# Antibody replacements at a cupin interface

The target was a cupin protein, or one domain of it: MRIIRNGLETLSGQSDWFAGPVYLDVIGTPSPTSRIMGGVVHFAPGARTAWHTHPVGQTIFVTEGVGLIQREGGTVEQVRPGDRVHIEPGENHWHGATPGCFHTQVAYQEADDTGSHTEWGRHVTDDECAG

The starting antibody Fv, with its heavy (H:) and light (L:) chains each numbered sequentially: VH: QVQLVQSGAEVKKPGSSVKVSCKASGYFFYFDLLHWVRQAPGQGLEWIGYILLVDSSTEYNQKFKDKATITADESTNTAYMELSSLRSEDTAVYYCARVKHSLLYWGQGTLVTVSS VL: DIQMTQSPSTLSASVGDRVTITCSASSSVRYLHWYQQKPGKAPKLLIYTATNRASGVPARFSGSGSGTEFTLTISSLQPDDFATYYCHQFERFFITFGQGTKVEVK

Modelled complex:
């Protein structure tokens, strides 16, 4: 058993995959015995991911603020603390904060047998977020 | 696409150490691995180990556990491999590589020559 | 941990010959790849996932097999094909190579 104490350095989201300020606190990393990876994702107002997929899917638990989420071909949905979101394997999607509020979620996924865990696409436009 | 650029060739004396670098350019997701592989002259390819850049966790081929030390500097997106107590049999080309969809994408290689 | 054994270690052949190289794994492998390496150069991908030719690879190269036994075939050897060939697998973050098969001019 290993306890990782709070107060570790928070990672900044890279602009290749995130628009606006996004921060990550890692809570799990993959290893030869476990493919699970995840973190607490903090979105500043208006900040968001690019469109992306997860070959094994993704689980999201909303902890704070109002979030936005959209699957390709669906509407933009709001999510609130206590909501649970399941992203299907290969389902193209994005998530982020509303324009006025911070948003925090716990997100985790798996690497597949090939070591793949995320395929990044294009950034999400402001029009797409509003819609 | 991530490109991997390695440091230049090194000539070292037996008993010394060497540190090879591998800089990733382009996008690199926090949970991606960086691997090290070597090829001695006239020999096959051997996996040395990997590092997970986000937390610097490592795994090693048991053969190299006491020879190689893999580290990283996340701020510069660079991994390092240090070889200690060099012997002539450590002469090889050392490659860094990433895995995507089970496939290897190689750096250009770094020749380390150990001679007296 | 999976061990990969190639056969033969060295093969002498002439232009136009059909060349067959085998790779045996100590346990079942899902993602087996074939690489070609010429002297002084990094390995290049030929065949991925046992049977699929990489982009730009000539049709004379083919792969077959599954589980623990895999084959790389060159249907009609060309001068550019004298090289060393490696099988490679990936499992749970570990990478394993076969020892290589050198294809030389007869």
């Amino acid at each position: 058993m290993r306890i990782i104490r709070n107060g570790l350095e928070t990672l900044s989201g890279q602009s290749d995959w995130f628009a606006g300020p996004v921060y990550l606190d890692v809570i799990g990393t993959p290893s030869p015995t476990s493919r699970i990876m995840g973190g607490v994702v903090h979105f500043a107002p208006g900040a968001r991911t690019a469109w992306h997929t997860h070959p094994v899917g993704q689980t999201i638990f909303v902890t704070e603020g109002v979030g936005l989420i959209q699957r390709e071909g669906g509407t933009v949905e709001q999510v609130r603390p206590g909501d649970r979101v399941h992203i299907e394997p290969g389902e193209n999607h994005w998530h982020g904060a509303t324009p006025g509020c911070f948003h925090t979620q716990v997100a985790y996924q798996e690497a597949d047998d090939t070591g793949s865990h995320t395929e990044w696409g294009r950034h999400v436009t402001d029009d797409e977020c509003a819609g | 696409q991530v490109q991997l650029v390695q440091s230049g060739a090194e000539v070292k004396k037996p008993g010394s150490s060497v540190k090879v670098s591998c800089k990733a350019s382009g996008y690199f997701f926090y949970f991606d691995l960086l691997h090290w592989v070597r090829q001695a002259p006239g020999q096959g390819l051997e996996w040395i180990g990997y590092i997970l850049l986000v937390d610097s966790s490592t795994e090693y081929n048991q053969k190299f556990k006491d020879k190689a030390t893999i580290t990283a500097d996340e701020s510069t997106n660079t991994a390092y491999m240090e070889l200690s107590s060099l012997r002539s049999e450590d002469t090889a080309v050392y490659y860094c590589a990433r895995v995507k969809h089970s496939l290897l994408y190689w750096g250009q290689g770094t020749l380390v020559t150990v001679s007296s | 941990d999976i061990q990969m054994t190639q056969s033969p270690s060295t093969l002498s052949a002439s232009v136009g010959d059909r060349v067959t190289i085998t790779c045996s794994a100590s346990s079942s492998v899902r993602y087996l790849h074939w690489y070609q390496q010429k002297p002084g150069k990094a390995p290049k991908l030929l065949i991925y996932t046992a049977t699929n030719r990489a982009s730009g690879v000539p049709a004379r190269f083919s792969g077959s097999g599954s589980g623990t036994e895999f084959t790389l075939t060159i249907s009609s050897l060309q001068p550019d094909d004298f090289a060393t060939y490696y099988c490679h697998q990936f499992e749970r973050f570990f990478i394993t190579f076969g020892q290589g098969t050198k294809v030389e001019v007869k």

All structures and binding outcomes described here came from computer prediction, not from measurement.

## The heavy-chain loops

Trial 1 made the replacement H:V99S in CDR-H3, where valine only grazed target Thr114. Predicted affinity fell sharply from that of the starting design, and the antibody could no longer be placed reliably on the target. So slight a contact hardly explained the loss; the branched, nonpolar valine may have supported the loop's shape.

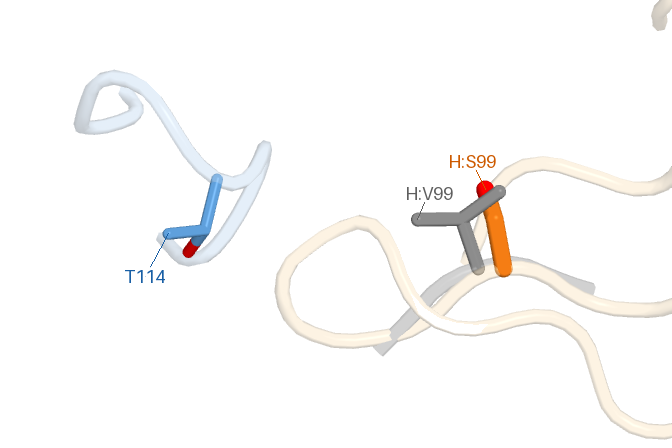
H:V99S overlaid on the earlier pose near target Thr114, with the old side chain gray, the new one orange and target residues blue. In every panel, a dashed line is a polar contact in that particular model; the text follows the consensus of the predictions, so the two can differ.

Trial 2 tested H:Y30N in CDR-H1, whose tyrosine lay against target Leu11 and Leu24. Predicted affinity decreased. Asparagine merely brushed target Gln14, and was probably too short and polar to cover the leucines as the ring had.

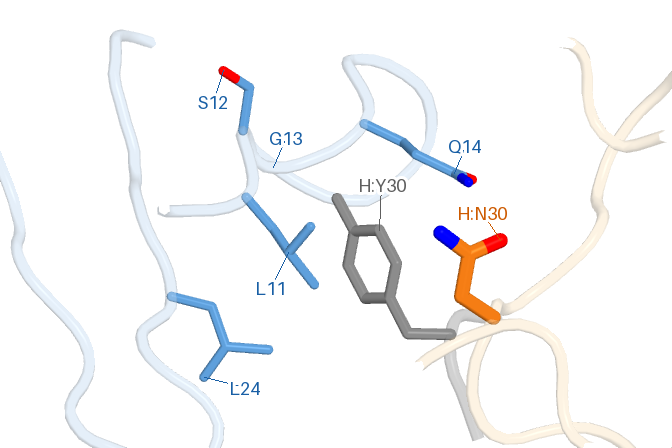
H:Y30N with target Leu11, Gln14 and Leu24.

Trial 3 combined H:F29Y in CDR-H1 with H:L52K in CDR-H2. H:Phe29 lightly touched target Trp17, while H:Leu52 rested on target Thr29 and Pro30. The pair lowered predicted affinity. H:Tyr29 found no consistent partner. The lysine hydrogen-bonded to target Thr29 and the Pro30 backbone, but H:Asp55 lost its hold on Thr29 and H:Glu59 left target Pro32. The new bonds may have come at the expense of existing ones, though neither replacement could be blamed alone.

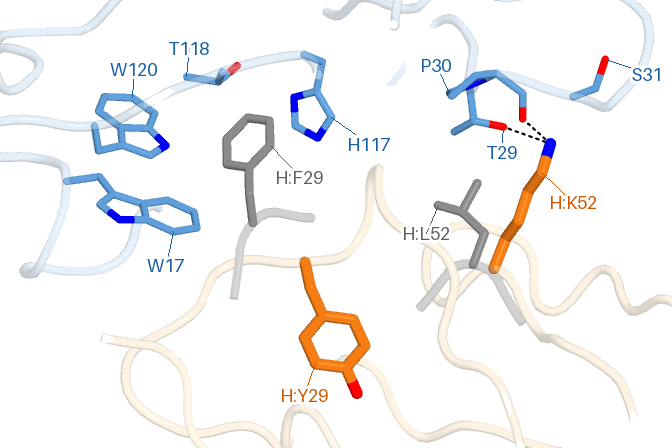
H:L52K and H:F29Y with target Trp17, Thr29 and Pro30.

In trial 4, H:D32Y replaced a CDR-H1 aspartate that hydrogen-bonded to target His117. The result was a large decrease in predicted affinity, with no dependable binding arrangement. A bulky ring presumably could not fit where the short carboxylate had met the histidine.

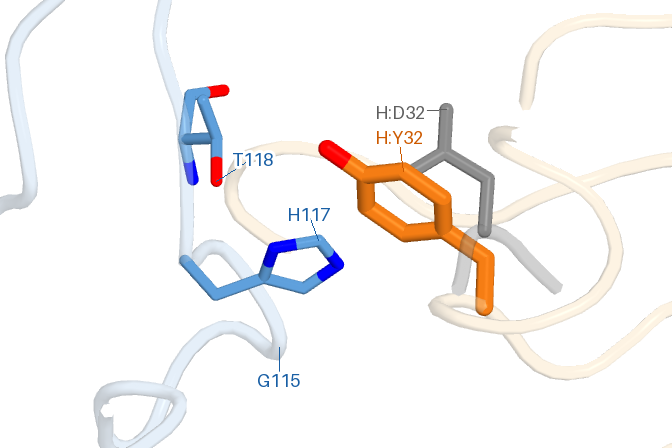
H:D32Y beside target Gly115, His117 and Thr118.

Trial 5 paired H:F31G with H:V54L. The CDR-H1 phenylalanine contacted target Met37 and His117, and the CDR-H2 valine contacted target Thr29. Predicted affinity dropped steeply, and the complex's geometry became uncertain. Glycine would strip away nonpolar surface and loosen the loop, but the longer leucine might also have contributed.

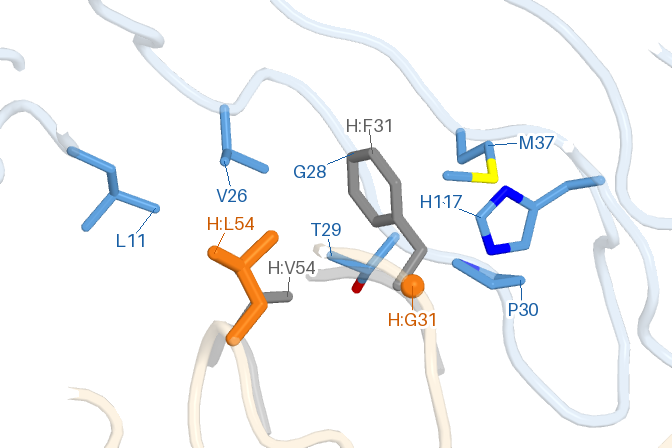
H:F31G and H:V54L with target Thr29, Met37 and His117.

## Around target Trp17, Thr29 and Thr114

Trial 6, still working from the starting design, joined H:F29Y to L:F90L in CDR-L3. H:Phe29 skimmed target Trp17, and L:Phe90 lay against target Thr114 and Gly115. Predicted affinity increased, and both replacements entered the running best. H:Tyr29 now nestled against target Trp17, His117 and Trp120, while L:Leu90 kept only Thr114. H:Phe31 also gained a backbone hydrogen bond to target His117. The aromatic cluster was a plausible source of the gain, but the same tyrosine had missed it in trial 3, so its fit seemed to depend on the other residues.

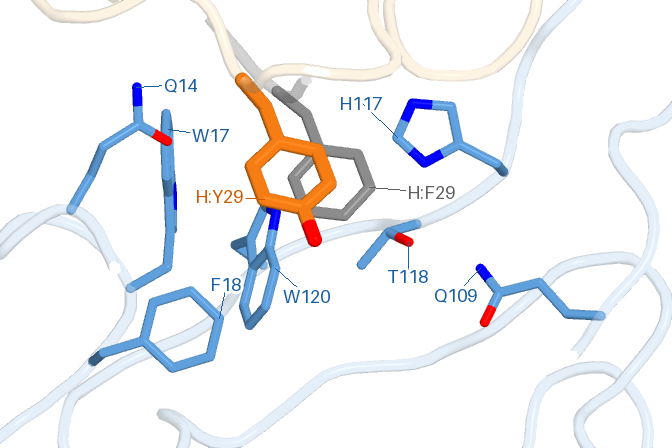
H:F29Y among target Trp17, Phe18, His117 and Trp120.

Trial 7 introduced H:L52A, shortening the leucine that covered target Thr29 and Pro30. A large loss of predicted affinity followed. Alanine made no lasting contact, and farther away, backbone hydrogen bonds from H:Phe31 to target His117 and from H:His101 to target Glu119 disappeared. Leucine's nonpolar bulk probably helped seat the whole heavy chain, consistent with the lysine variant in trial 3.

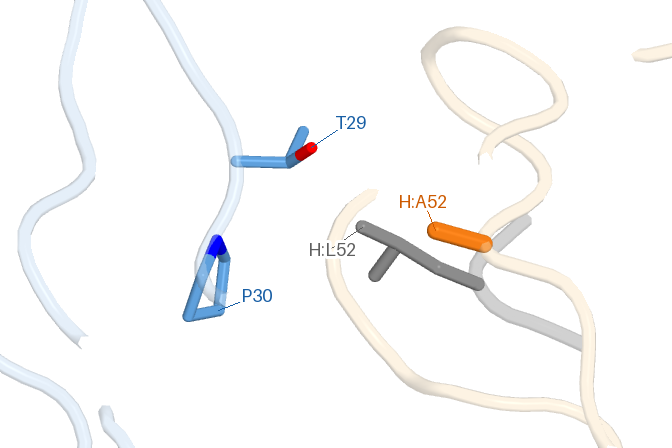
H:L52A opposite target Thr29 and Pro30.

## CDR-H3 and other contacts with the target's loops

Trial 8 made H:S102R, at a serine that hydrogen-bonded to target Asp112 and touched Thr114. Predicted affinity was essentially unchanged, and serine stayed. Arginine formed a salt bridge with Asp112, kept Thr114 and added a backbone hydrogen bond to target Ser116, while H:Val99 lost contact with Ser116. The cost of desolvating and ordering a long, charged side chain may have offset the gains.

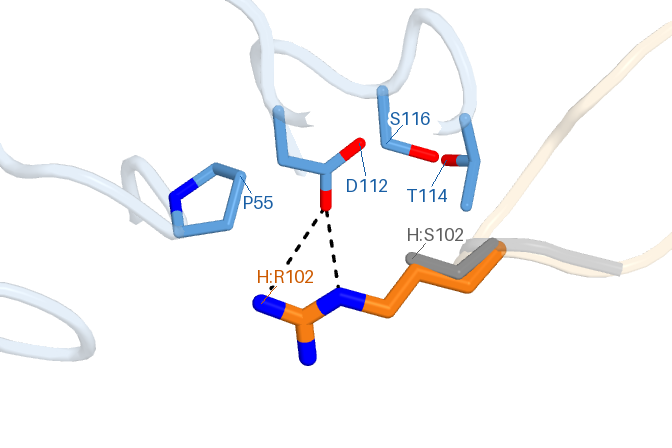
H:S102R with target Asp112, Thr114 and Ser116.

Trial 9 brought together H:H101N and L:E91Y. The CDR-H3 histidine lay against target Glu119, with both side-chain and backbone hydrogen bonds; the CDR-L3 glutamate touched the similarly charged target Asp113. Predicted affinity rose, making this the running best. H:Asn101 retained the packing and the backbone bond to Glu119, and L:Tyr91 touched Asp113 without a negative charge. Relief of repulsion could have helped, although this trial did not separate the two replacements.

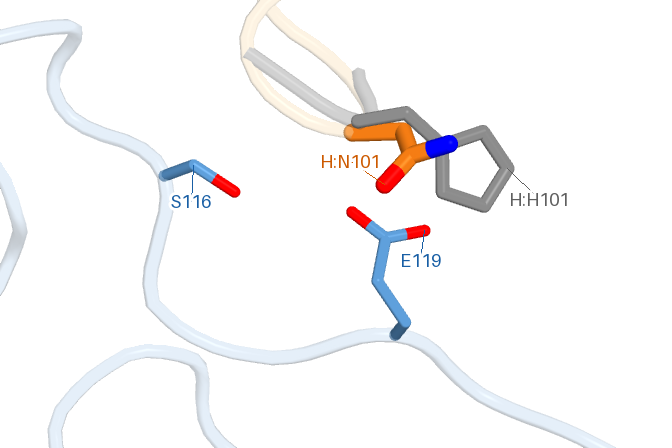
H:H101N near target Ser116 and Glu119.

In trial 10, H:V99Q accompanied H:S102M. Valine by now contacted target Thr114 and Ser116, while serine still engaged target Asp112 and Thr114. Predicted affinity decreased greatly, and no trustworthy placement emerged. Methionine could not donate serine's hydrogen bond, and glutamine put a polar group at position 99, as serine had in trial 1. Either change, or both, could have unsettled the loop.

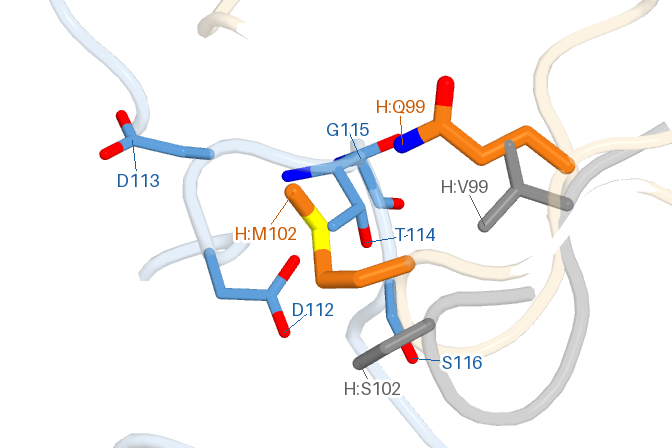
H:S102M and H:V99Q overlaid on the earlier pose, with target residues Asp112 through Ser116.

Trial 11 applied H:N101H alone, exchanging the asparagine that touched target Glu119 and held it by a backbone hydrogen bond. Predicted affinity went down. Histidine made a side-chain bond to Glu119 in place of the backbone one. H:Ser102 lost its bond to target Asp112, and L:Tyr31 and L:Tyr91 left target Asp113. Asparagine was therefore preferred in this background, perhaps because it let the neighbouring contacts form.

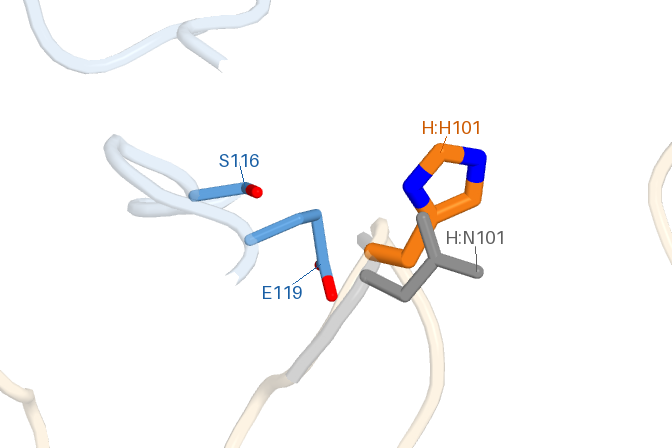
H:N101H with target Ser116 and Glu119.

Trial 12 turned to H:E59Q in CDR-H2, where glutamate rested against target Pro32. Predicted affinity held about level, so the running best stood. Glutamine kept that contact, although H:Tyr50 slipped off Pro32 and H:Leu52 off target Thr29. Against an uncharged proline, shape likely mattered more than charge.

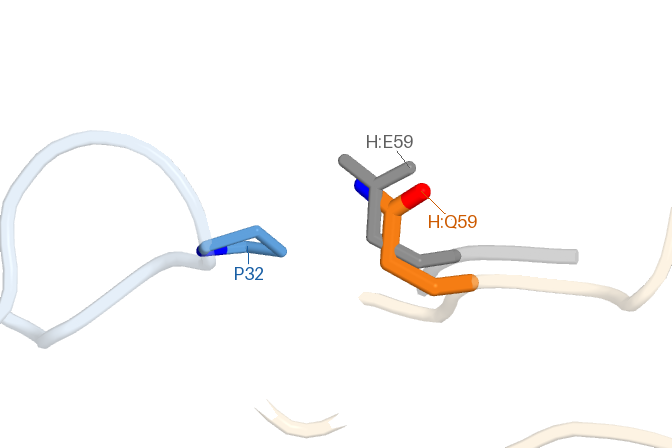
H:E59Q next to target Pro32.

Trial 13 combined H:K100R with H:N101Y. Lysine only just reached target Glu119, which asparagine engaged through packing and a backbone hydrogen bond. There was no appreciable change in predicted affinity, and neither replacement was kept. H:Arg100 formed a salt bridge with Glu119, and H:Tyr101 preserved asparagine's interactions. The bridge may have been worth little in competition with water, or opposing effects may have cancelled.

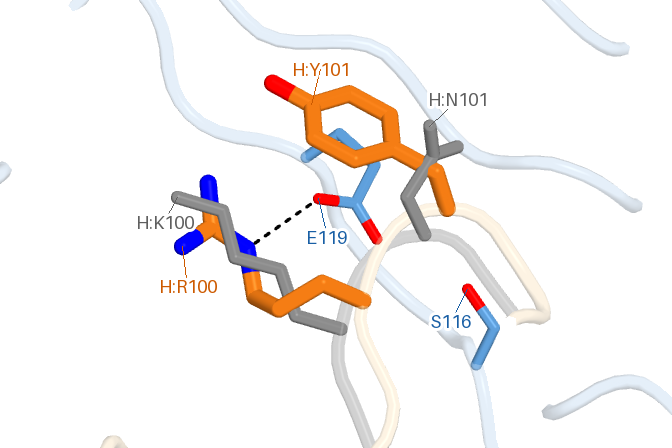
H:N101Y and H:K100R beside target Ser116 and Glu119.

## The light chain's CDR-L3

Trial 14 tested L:L90F, returning the original phenylalanine in place of the leucine against target Thr114. Predicted affinity increased, and the variant became the running best. The ring also contacted Thr114, and L:Tyr31 reached target Asp112, but L:Tyr91 and L:Arg92 lost their interactions with target Asp113. These contacts did not clearly explain the gain; phenylalanine may have filled the space better. The result also suggested that trial 6 had owed its improvement to H:Tyr29.

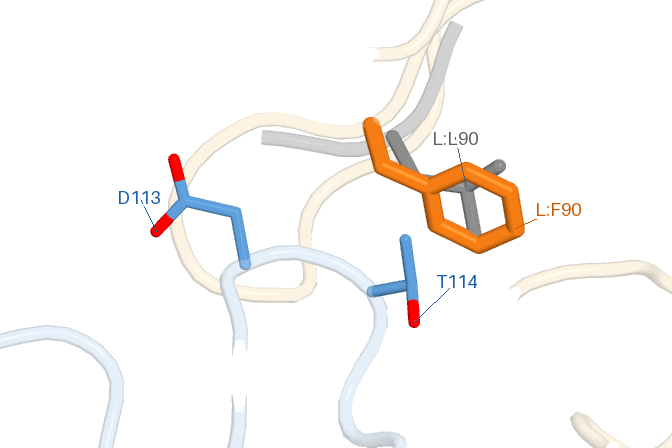
L:L90F with target Asp113 and Thr114.

Trial 15 made L:F93R. This phenylalanine spanned target Pro30, Ser31, Pro32, Arg35, Ala111, Asp113 and Gly115, and its backbone hydrogen-bonded to that of Asp113. Predicted affinity declined. Arginine kept the backbone bond and added hydrogen bonds to the backbones of Pro30 and Ser31, but no longer lay against Pro32, Arg35, Ala111 or Asp113. A broad ring apparently bridged these two target loops better than a flexible, charged chain.

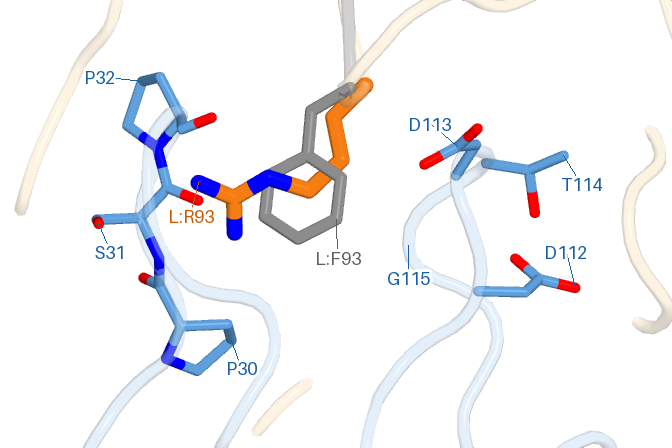
L:F93R between target Pro30 to Pro32 and Asp112 to Gly115.

## The interface as a whole

The best design came from trial 14 and carried H:F29Y, H:H101N and L:E91Y. Its predicted affinity was far above that of the start, and its interface was modelled with confidence.

Its sequence: VH: QVQLVQSGAEVKKPGSSVKVSCKASGYFYYFDLLHWVRQAPGQGLEWIGYILLVDSSTEYNQKFKDKATITADESTNTAYMELSSLRSEDTAVYYCARVKNSLLYWGQGTLVTVSS VL: DIQMTQSPSTLSASVGDRVTITCSASSSVRYLHWYQQKPGKAPKLLIYTATNRASGVPARFSGSGSGTEFTLTISSLQPDDFATYYCHQFYRFFITFGQGTKVEVK

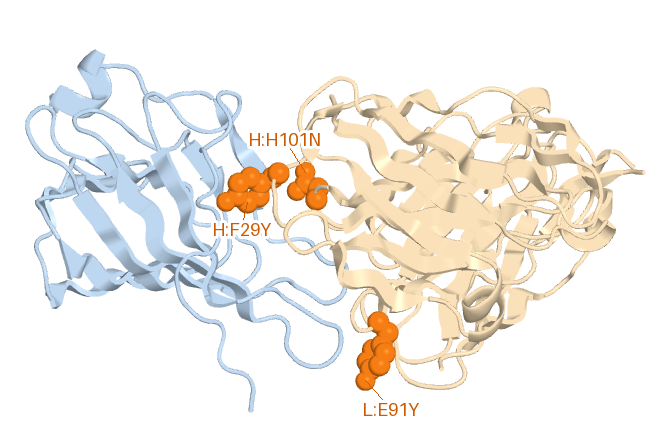
The final complex, with the target pale blue, the antibody pale orange and side chains that differ from the start as orange spheres.

The predictions favored an aromatic CDR-H1: H:Tyr29 against target Trp17, Phe18, His117 and Trp120, H:Tyr30 over target Leu11, and probably H:Phe31 across target Leu24, Val26 and Met37. They also favored nonpolar side chains on the target's loops, with H:Leu52 on Thr29 and Pro30, H:Val99 and L:Phe90 at Thr114, and L:Phe93 between the Pro30 and Asp113 loops.

Compact polar residues sufficed for hydrogen bonding: H:Asp32 to target His117, H:Ser102 to target Asp112, and H:Asn101, preferred over histidine, in a backbone bond with target Glu119. An uncharged residue at L:91 may have helped near target Asp113, while H:59 accepted glutamate or glutamine.

The predictions argued against shrinking H:Tyr30 or H:Leu52, putting a bulky ring at H:32, making H:99 polar, or trading the ring at L:93 for a charge. Variants that added salt bridges to target Asp112 or Glu119 brought no computed gain, so preserving close packing looked more useful than adding charged pairs.